# Mutating a minibinder on the surface of a nematode galectin

The surface covered by this binder was a run of β-strands and neighbouring loops on a galectin from Strongyloidoidea. It offered exposed tyrosines and isoleucines, bordered by polar and charged side chains. The binder was a 63-residue minibinder built of strands and loops.

Target sequence: MGIGDGVTLSFSKEEYNPSVPFSTSINGFATPQHIRIIGQCQKHAKRFYINFSNDSDIVFHFNVRFDEKCVVRNSTENGSWLEEERFEDSFPFHHCKIFTLDFIANENYVECKYDGQFFTEFSYRKWHTNVSSMEIQGDVELHYISVHKD

Starting binder: MEKADFYKAKAVDEDGVEWEIHFLRSKEGETQVYFIKNIATGEESPVEDFNIKYTILESKKIR

Structure prediction before any mutation:
């Protein structure tokens, strides 16, 4: 019933204690939109992911993998995965620890911050991204999600 | 299962600046600020770079 159970998120919307798996419709992800996710990895978490998708493909896949100690980024084209991006200095996620993830929309890329600090950027691989949904699934508990215009 | 509780607080930093702060508390007792606002100016900012030490003056549960 709650807003977080597939209800369209609008700019300046908040979701308190949303369930996992979480999914929602969104109307694009463009400057100056900013999505904040506060969650907590489960005690024995192996993986969780966030997908930003359009009608056809995953535009941006952000996959936290404890079993590989890596955050894997990718996208799909015609339903097929493209080349994985794994380049970063460290794996900042910890079991049982509260985290804040910020996804900040830019013209040709999304900036990702972990606990307020730059983590990575993901350049869009397709002409225009018409992101229409976001979903979160896996071994994570979600406390708070917001969409901000700033 | 039990979910986080949400709070709204008035706080003051080391320079005497007053802030409206929204934070959550997990059932294990961990807290995380997710929104701040400068009371005097009304200016809002994400907390991504908030490293200022503050003292909570009052708070109330909002959820």
């Amino acid at each position: 019933m709650g807003i977080g159970d597939g209800v369209t998120l609008s700019f300046s919307k908040e979701e308190y204690n949303p369930s996992v798996p979480f999914s929602t419709s969104i109307n694009g992800f463009a400057t100056p939109q900013h999505i904040r996710i506060i969650g907590q990895c489960q005690k024995h978490a192996k993986r969780f992911y966030i997908n930003f998708s359009n009608d056809s493909d995953i535009v941006f896949h952000f996959n936290v993998r404890f079993d590989e100690k890596c955050v894997v980024r990718n996208s799909t084209e015609n339903g097929s995965w493209l080349e994985e991006e794994r380049f970063e200095d460290s794996f900042p996620f910890h079991h049982c620890k509260i985290f804040t993830l910020d996804f900040i929309a830019n013209e040709n890329y999304v900036e990702c911050k972990y606990d307020g600090q730059f983590f990575t950027e993901f350049s869009y691989r397709k002409w225009h991204t018409n992101v229409s949904s976001m979903e979160i699934q896996g071994d994570v508990e979600l406390h708070y999600i917001s969409v901000h215009k700033d | 299962m039990e979910k986080a509780d949400f709070y709204k607080a008035k706080a003051v930093d080391e320079d005497g600046v007053e802030w409206e702060i929204h934070f959550l508390r997990s059932k294990e007792g961990e807290t995380q600020v997710y929104f701040i606002k400068n009371i005097a100016t009304g200016e809002e900012s994400p907390v991504e770079d908030f490293n200022i030490k503050y003292t909570i003056l009052e708070s109330k549960k909002i959820r």

All the structures and outcomes here are computed predictions, and none was checked at the bench. Each mutant was made from, and compared with, the best design up to that point, which I call the template. Mutation labels always refer to the binder.

## The loops facing Asn17, His143 and Arg36

The A4G/V47I mutant was predicted to bind less strongly than the starting design. Binder Ala4, in the N-terminal loop, had made a backbone hydrogen bond to target Asn17 and rested against His143. Glycine kept the bond but, lacking a methyl group, lost the packing. In another loop, Val47 had only grazed target Arg36, whereas isoleucine packed on Arg36 and Gly116. Binder Phe6 also reached target Asn17, and binder Gln32 bonded to target Thr100. I suspect the lost methyl and a floppier backbone outweighed these additions, though the two mutations were not separated.

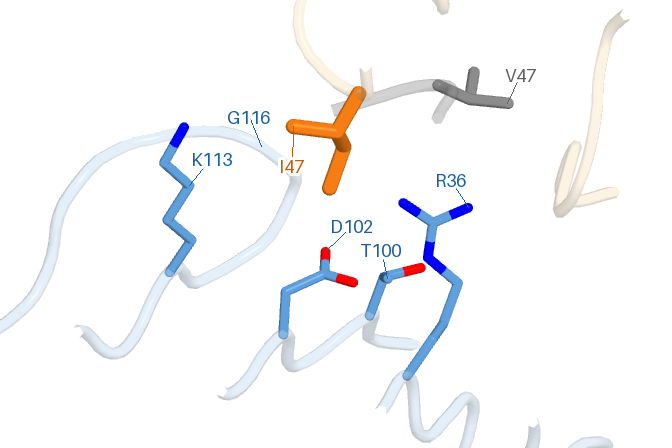
V47I near target Arg36, Lys113 and Gly116, with the old side chain in gray, the new one in orange and target residues in blue. In every panel, a dashed line is a polar contact in that particular model; the text goes by what most predictions agree on, which may be fewer bonds.

Modelling A4Y suggested much poorer binding to the target. With tyrosine in place of alanine, the binder could not be placed reliably, so there were no new contacts to read. A backbone held against target Asn17, with His143 beside the methyl, presumably left little room for a ring.

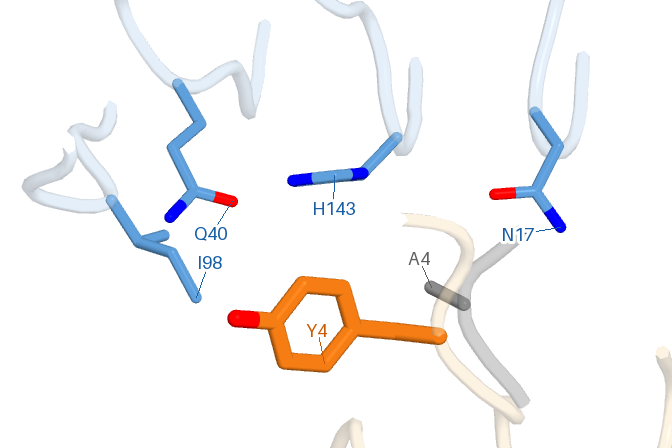
A4Y with target Asn17, Gln40, Ile98 and His143.

A4I came out as strongly affinity-reducing in the prediction. Again no dependable complex emerged. Isoleucine is smaller than tyrosine, but it branches right next to the backbone, and it probably crowded the spot by target Asn17 and His143 where alanine had fitted.

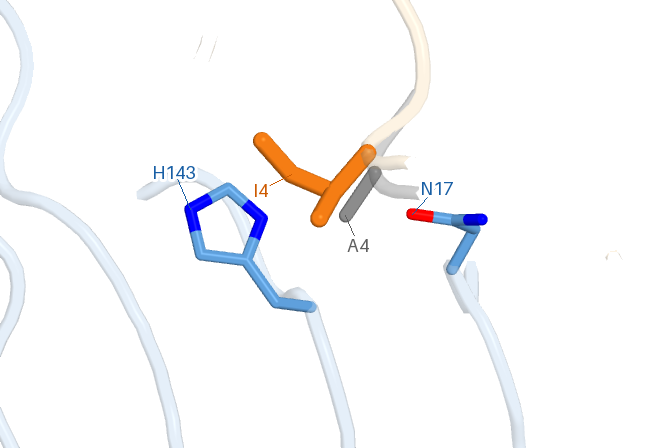
A4I with target Asn17 and His143.

## The Gln40 edge and the Tyr16–Tyr144 patch

As for E28S, predicted binding was essentially unaffected. Glu28, in a binder loop, had hardly met target Gln40, and the shorter serine hydrogen-bonded to it. The binder shifted, and its Glu30 gained bonds to target Gln40 and the backbone of Ile98. Such bonds may bring little net benefit when they only replace bonds to water. The starting design remained the template.

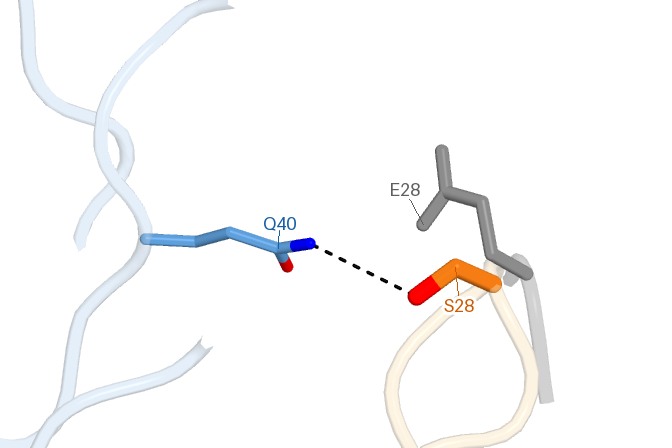
E28S with target Gln40.

The way I read the prediction, K3N/F6Q was a large loss for binding. Binder Lys3 had lain against target Asn17, while Phe6, on the first strand, had packed on target Tyr16 and Tyr144. The mutant had no trustworthy binding position. Putting a polar amide where a ring had met two other rings seemed the likelier cause, but the asparagine could have contributed.

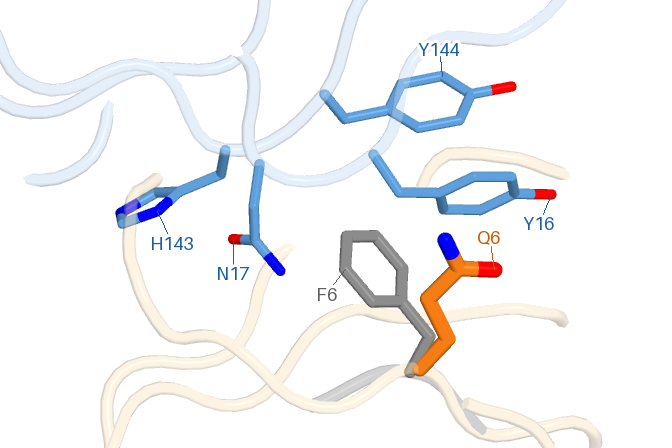
F6Q, laid onto the earlier design's pose, with target Tyr16, Asn17, His143 and Tyr144.

Bearing F6L and V47E, the binder was predicted to hold the target far less strongly. Its placement was too uncertain to assign contacts. Leucine kept position 6 hydrophobic but lacked the flat face that phenylalanine had offered target Tyr16 and Tyr144. Glutamate put a charge where Val47 had skimmed target Arg36, and right beside the binder's own Glu48. Either change could have done the damage.

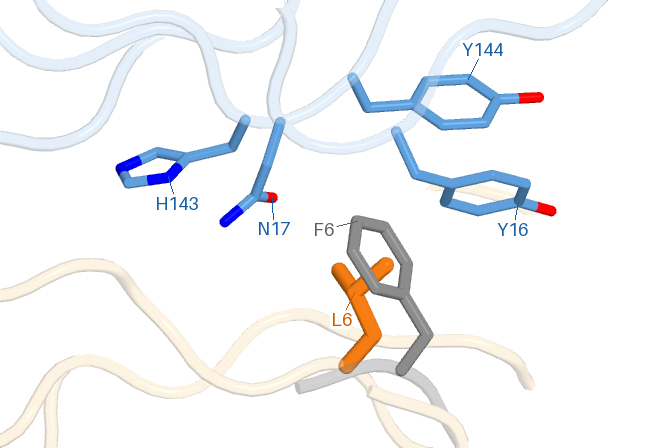
F6L with target Tyr16, Asn17, His143 and Tyr144.

## Around Asn17, His143 and Leu9

The K3E mutant was expected to bind less strongly. Glutamate lay against target Asn17 just as lysine had, so the contacts did not explain the drop. The charge reversal may have been unfavourable over a longer distance.

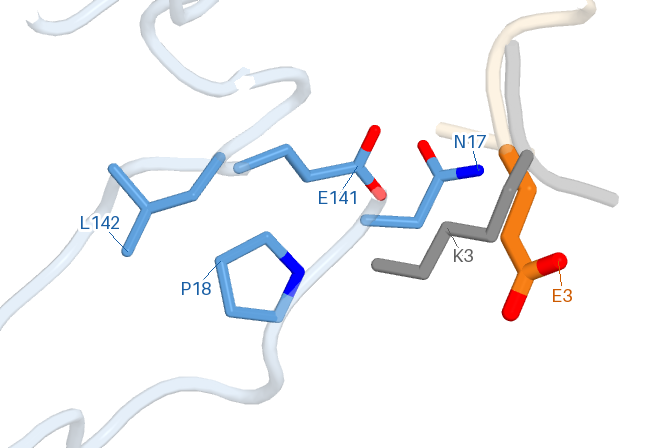
K3E with target Asn17, Pro18, Glu141 and Leu142.

Modelling S26N/K27A suggested better binding to the target. Ser26, on the binder's second strand, had only brushed target Gln40, Ile98 and His143. Asparagine reached farther, packing on His143 and hydrogen-bonding to it, as an amide can readily do with an imidazole. Binder Glu30 also settled against target Lys97 and bonded to the backbone of Ile98. Loop position 27 made no lasting contact as either lysine or alanine, so Asn26 was the more plausible contributor, although it was never tried alone. Both mutations went into the new template.

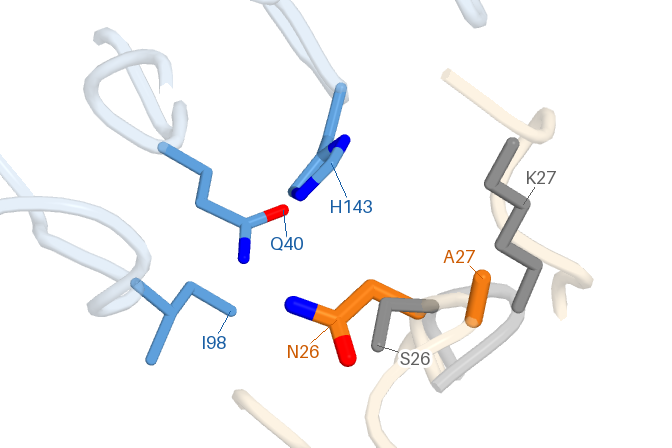
S26N and K27A with target Gln40, Ile98 and His143.

F6S/E44W was predicted to be strongly affinity-reducing. The model found no convincing way to seat this mutant. Serine removed the ring that had packed on target Tyr16 and Tyr144, while tryptophan added considerable bulk on the fourth strand, where Glu44 had touched target Leu9. The result fitted a need for the ring at position 6 without isolating it.

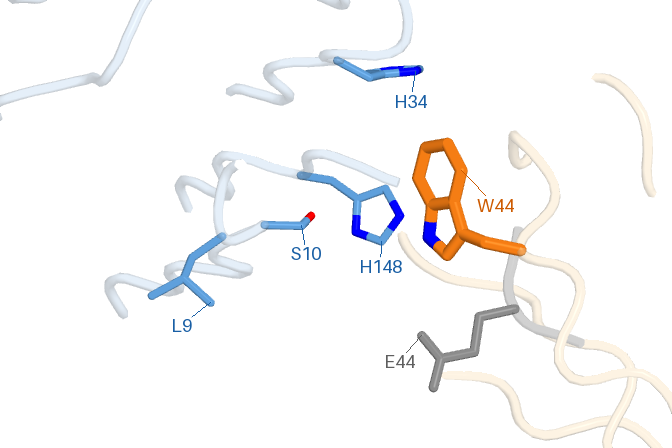
E44W with target Leu9, Ser10, His34 and His148.

With A4L/E28K, predicted binding suffered badly. No reliable pose remained. The lysine reversed a charge that had sat only loosely near target Gln40, and the leucine enlarged the side chain next to target Asn17 and His143. Given the results with tyrosine and isoleucine, I would suspect crowding at position 4 first.

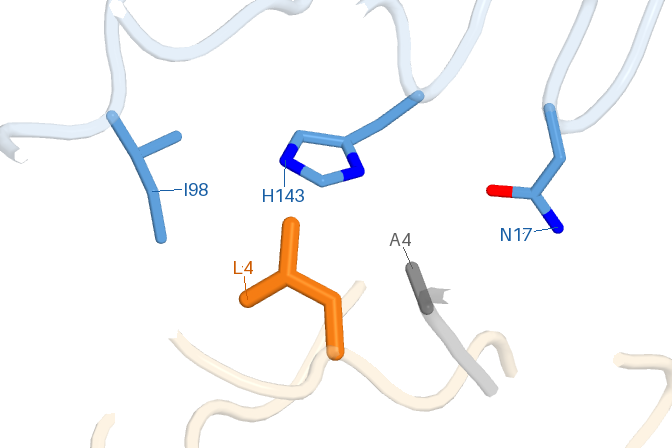
A4L with target Asn17, Ile98 and His143.

As I read the model, K3Q was a non-event for predicted binding. Glutamine preserved the contact with target Asn17. Elsewhere, binder Glu48 gained a salt bridge to target Arg36 but also came close to the like-charged Asp102. Position 3 apparently did not need a positive charge, and the template kept its lysine.

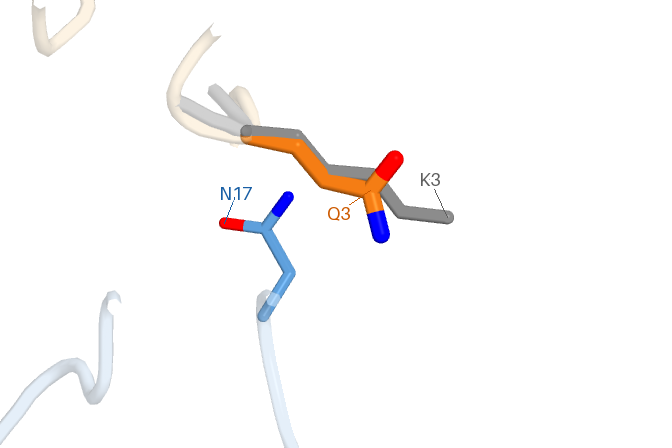
K3Q with target Asn17.

Carrying K3E and R63K, the binder was expected to bind less strongly. Position 3 still touched target Asn17, and lysine at the end of the fifth strand packed on target Tyr16 as arginine had. Binder Val47 and Glu48 engaged target Arg36, with Glu48 again near Asp102. These contacts gave no clear reason for the decline. K3E had already been unfavourable alone, so R63K could not be assigned any blame.

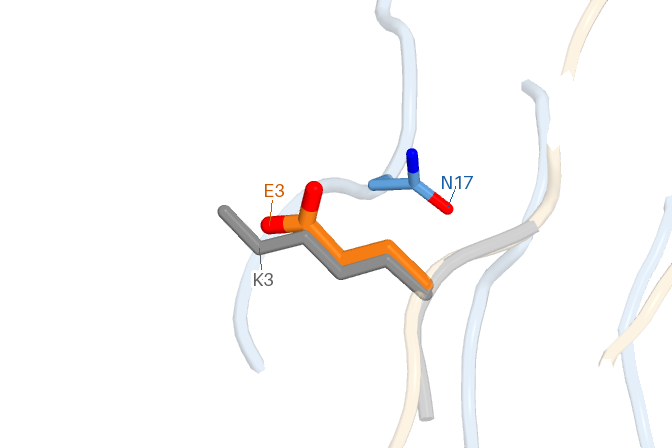
K3E with target Asn17.

## The binder's strands and the target's N-terminal segment

The I36R/I52E mutant was predicted to bind more strongly. Neither binder position, 36 on the third strand or 52 in a loop, held a steady contact with the target before or after. The changes appeared elsewhere: binder Phe35 and Pro46 packed on target Leu9, and binder Glu44 made a backbone-to-backbone hydrogen bond with target Val7. Replacing two hydrophobic residues with charged ones may have altered how the binder presented these neighbouring segments, but the mechanism and each mutation's share stayed unclear. The pair was carried forward as the new template.

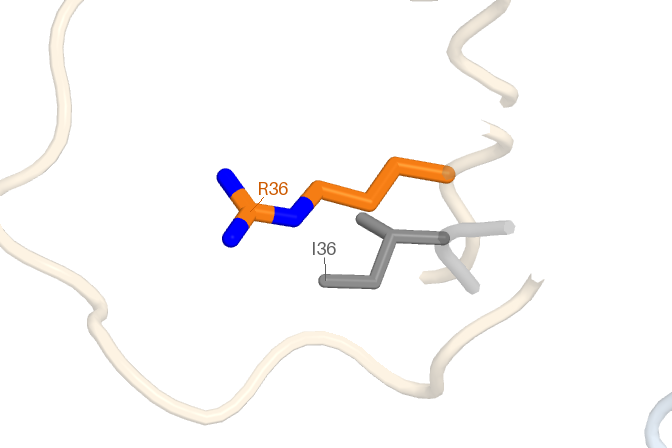
I36R, with no target residue close enough to be drawn.

Modelling Q32L/E44V suggested poorer binding to the target. On the third strand, Gln32 had packed on target Ile38, and leucine reached both Ile38 and Ile98, a reasonable hydrophobic match. Binder Asn26 also gained a bond to target Gln40. However, Glu44 had bonded to the backbones of target Val7 and Leu9 and packed on Thr8 and Leu9, and valine kept none of this. Binder Phe35 and Pro46 lost Leu9 too. Releasing that segment probably cost more than the leucine could supply.

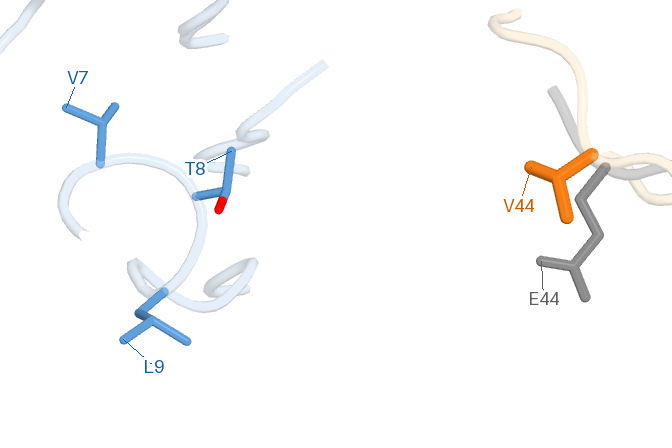
E44V with target Val7, Thr8 and Leu9.

The predicted verdict on L24Q was strongly affinity-reducing. Leu24, on the binder's second strand, had packed on target Ile38 and His143, and with glutamine there the complex could not be modelled with confidence. The two side chains are of broadly similar size, so I inferred that the site needed a nonpolar one. An amide against an isoleucine gives up water without finding a bonding partner.

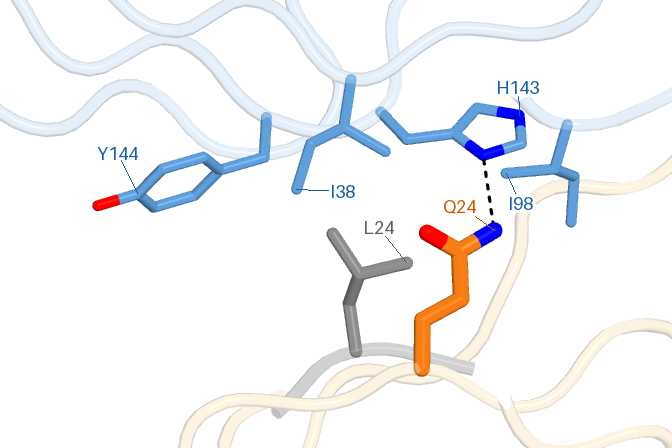
L24Q with target Ile38, Ile98, His143 and Tyr144.

In the case of F6T, computed binding suffered heavily. Threonine still touched target Tyr16 but no longer reached Tyr144, and the binder moved. Its Leu24, Tyr34 and Val47 picked up packing on target Tyr144, Tyr16 and Arg36, respectively. Meanwhile it lost the bond from Asn26 to target His143, the packing of Phe35 on target Leu9 and the backbone bond from Glu44 to target Val7. This single mutation isolated position 6, and suggested that a ring spanning both tyrosines helped position the whole binder.

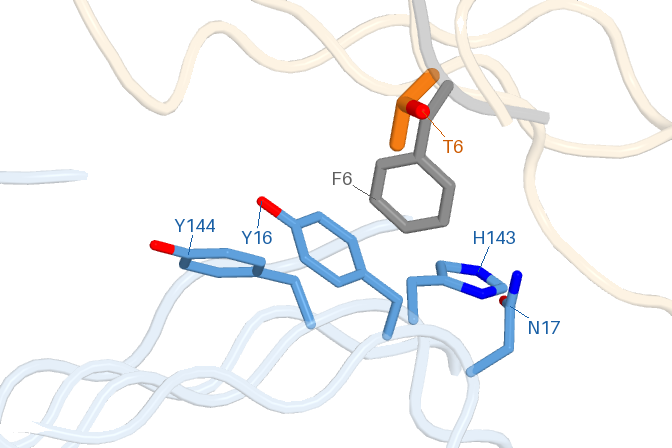
F6T with target Tyr16, Asn17, His143 and Tyr144.

## From Asp115 across to Val7 and Asn17

The way I see it, Q32R was a predicted gain for binding. Glutamine had packed only on target Ile38. Arginine lay across Ile38 and Ile98, hydrogen-bonded to Thr100 and formed a salt bridge with Asp115. Binder Glu48 also gained a salt bridge to target Lys113. Arginine seemed to suit this mixed surface because its hydrocarbon stem could cover the isoleucines while its charged tip reached polar partners beyond the range of leucine. This mutant became the template.

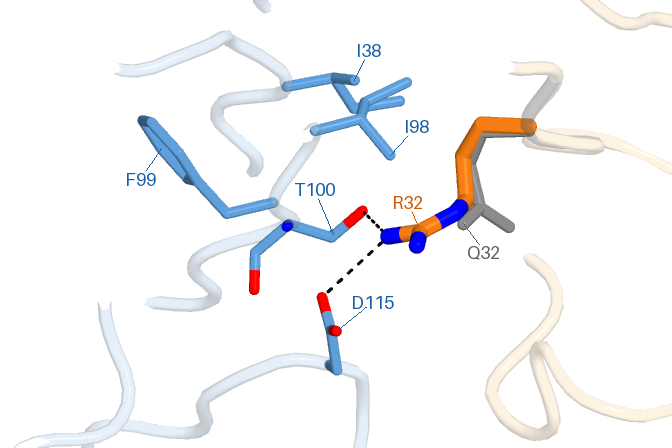
Q32R with target Ile38, Ile98, Thr100 and Asp115.

Bearing E44R, the binder was predicted to bind the target less strongly. Glu44 had bonded to the backbones of target Val7 and Leu9 and packed on Thr8. Arginine made only glancing contact with Val7 and Leu9, and binder Glu43 lost its packing on Val7. A carboxylate can accept a hydrogen bond from a backbone NH, which the side chains of arginine and valine cannot. That may be why even the backbone pairing came apart with both.

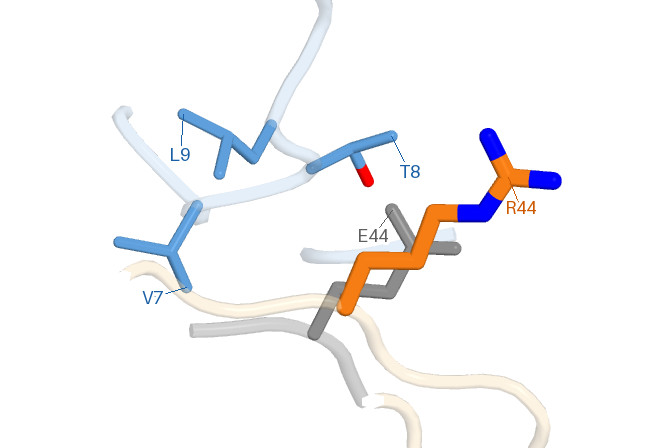
E44R with target Val7, Thr8 and Leu9.

The K3Q mutant of this template was expected to bind about as strongly as its parent. Glutamine again took over the contact with target Asn17. Binder Glu30 gained a hydrogen bond to target Gln40, while binder Glu43 lost its contact with target Val7. The mutation was not kept.

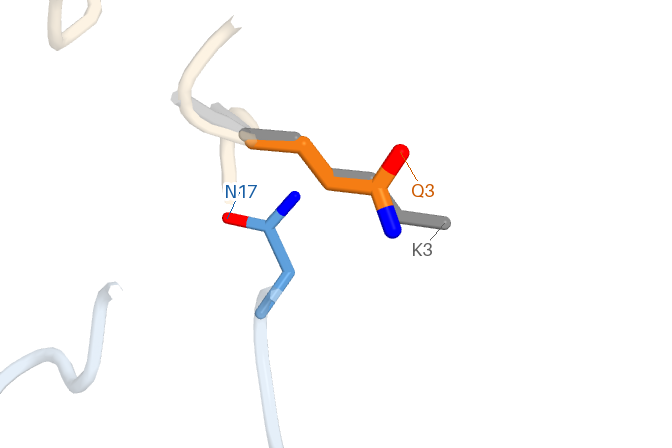
K3Q with target Asn17.

## The whole interface

The best design overall carried S26N, K27A, Q32R, I36R and I52E. It was predicted to bind far better than the starting design, with a confidently modelled interface.

Final binder: MEKADFYKAKAVDEDGVEWEIHFLRNAEGETRVYFRKNIATGEESPVEDFNEKYTILESKKIR

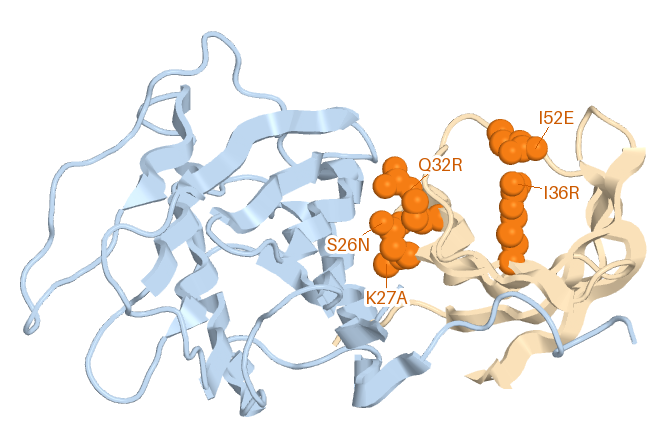
The whole final complex, with the target in pale blue, the binder in pale orange and the side chains that differ from the start as orange spheres.

The predictions favoured a closely fitted nonpolar centre: phenylalanine at binder position 6 against target Tyr16 and Tyr144, leucine at 24 against Ile38 and His143, and a small alanine at 4 beside Asn17 and His143.

Around that centre, they favoured polar side chains with specific partners. These were arginine at 32 reaching target Thr100 and Asp115, glutamate at 44 holding the backbone of Val7 and Leu9, and probably asparagine at 26 bonding to His143. The charged pair at binder positions 36 and 52 appeared to help indirectly, while position 3 accepted either lysine or glutamine.

The changes to avoid, on the same predictions, were added bulk at 4, loss of the ring at 6, a polar amide at 24, glutamate at 3 and replacement of the glutamate at 44. Extra contacts at the rim did not make up for disturbing those positions.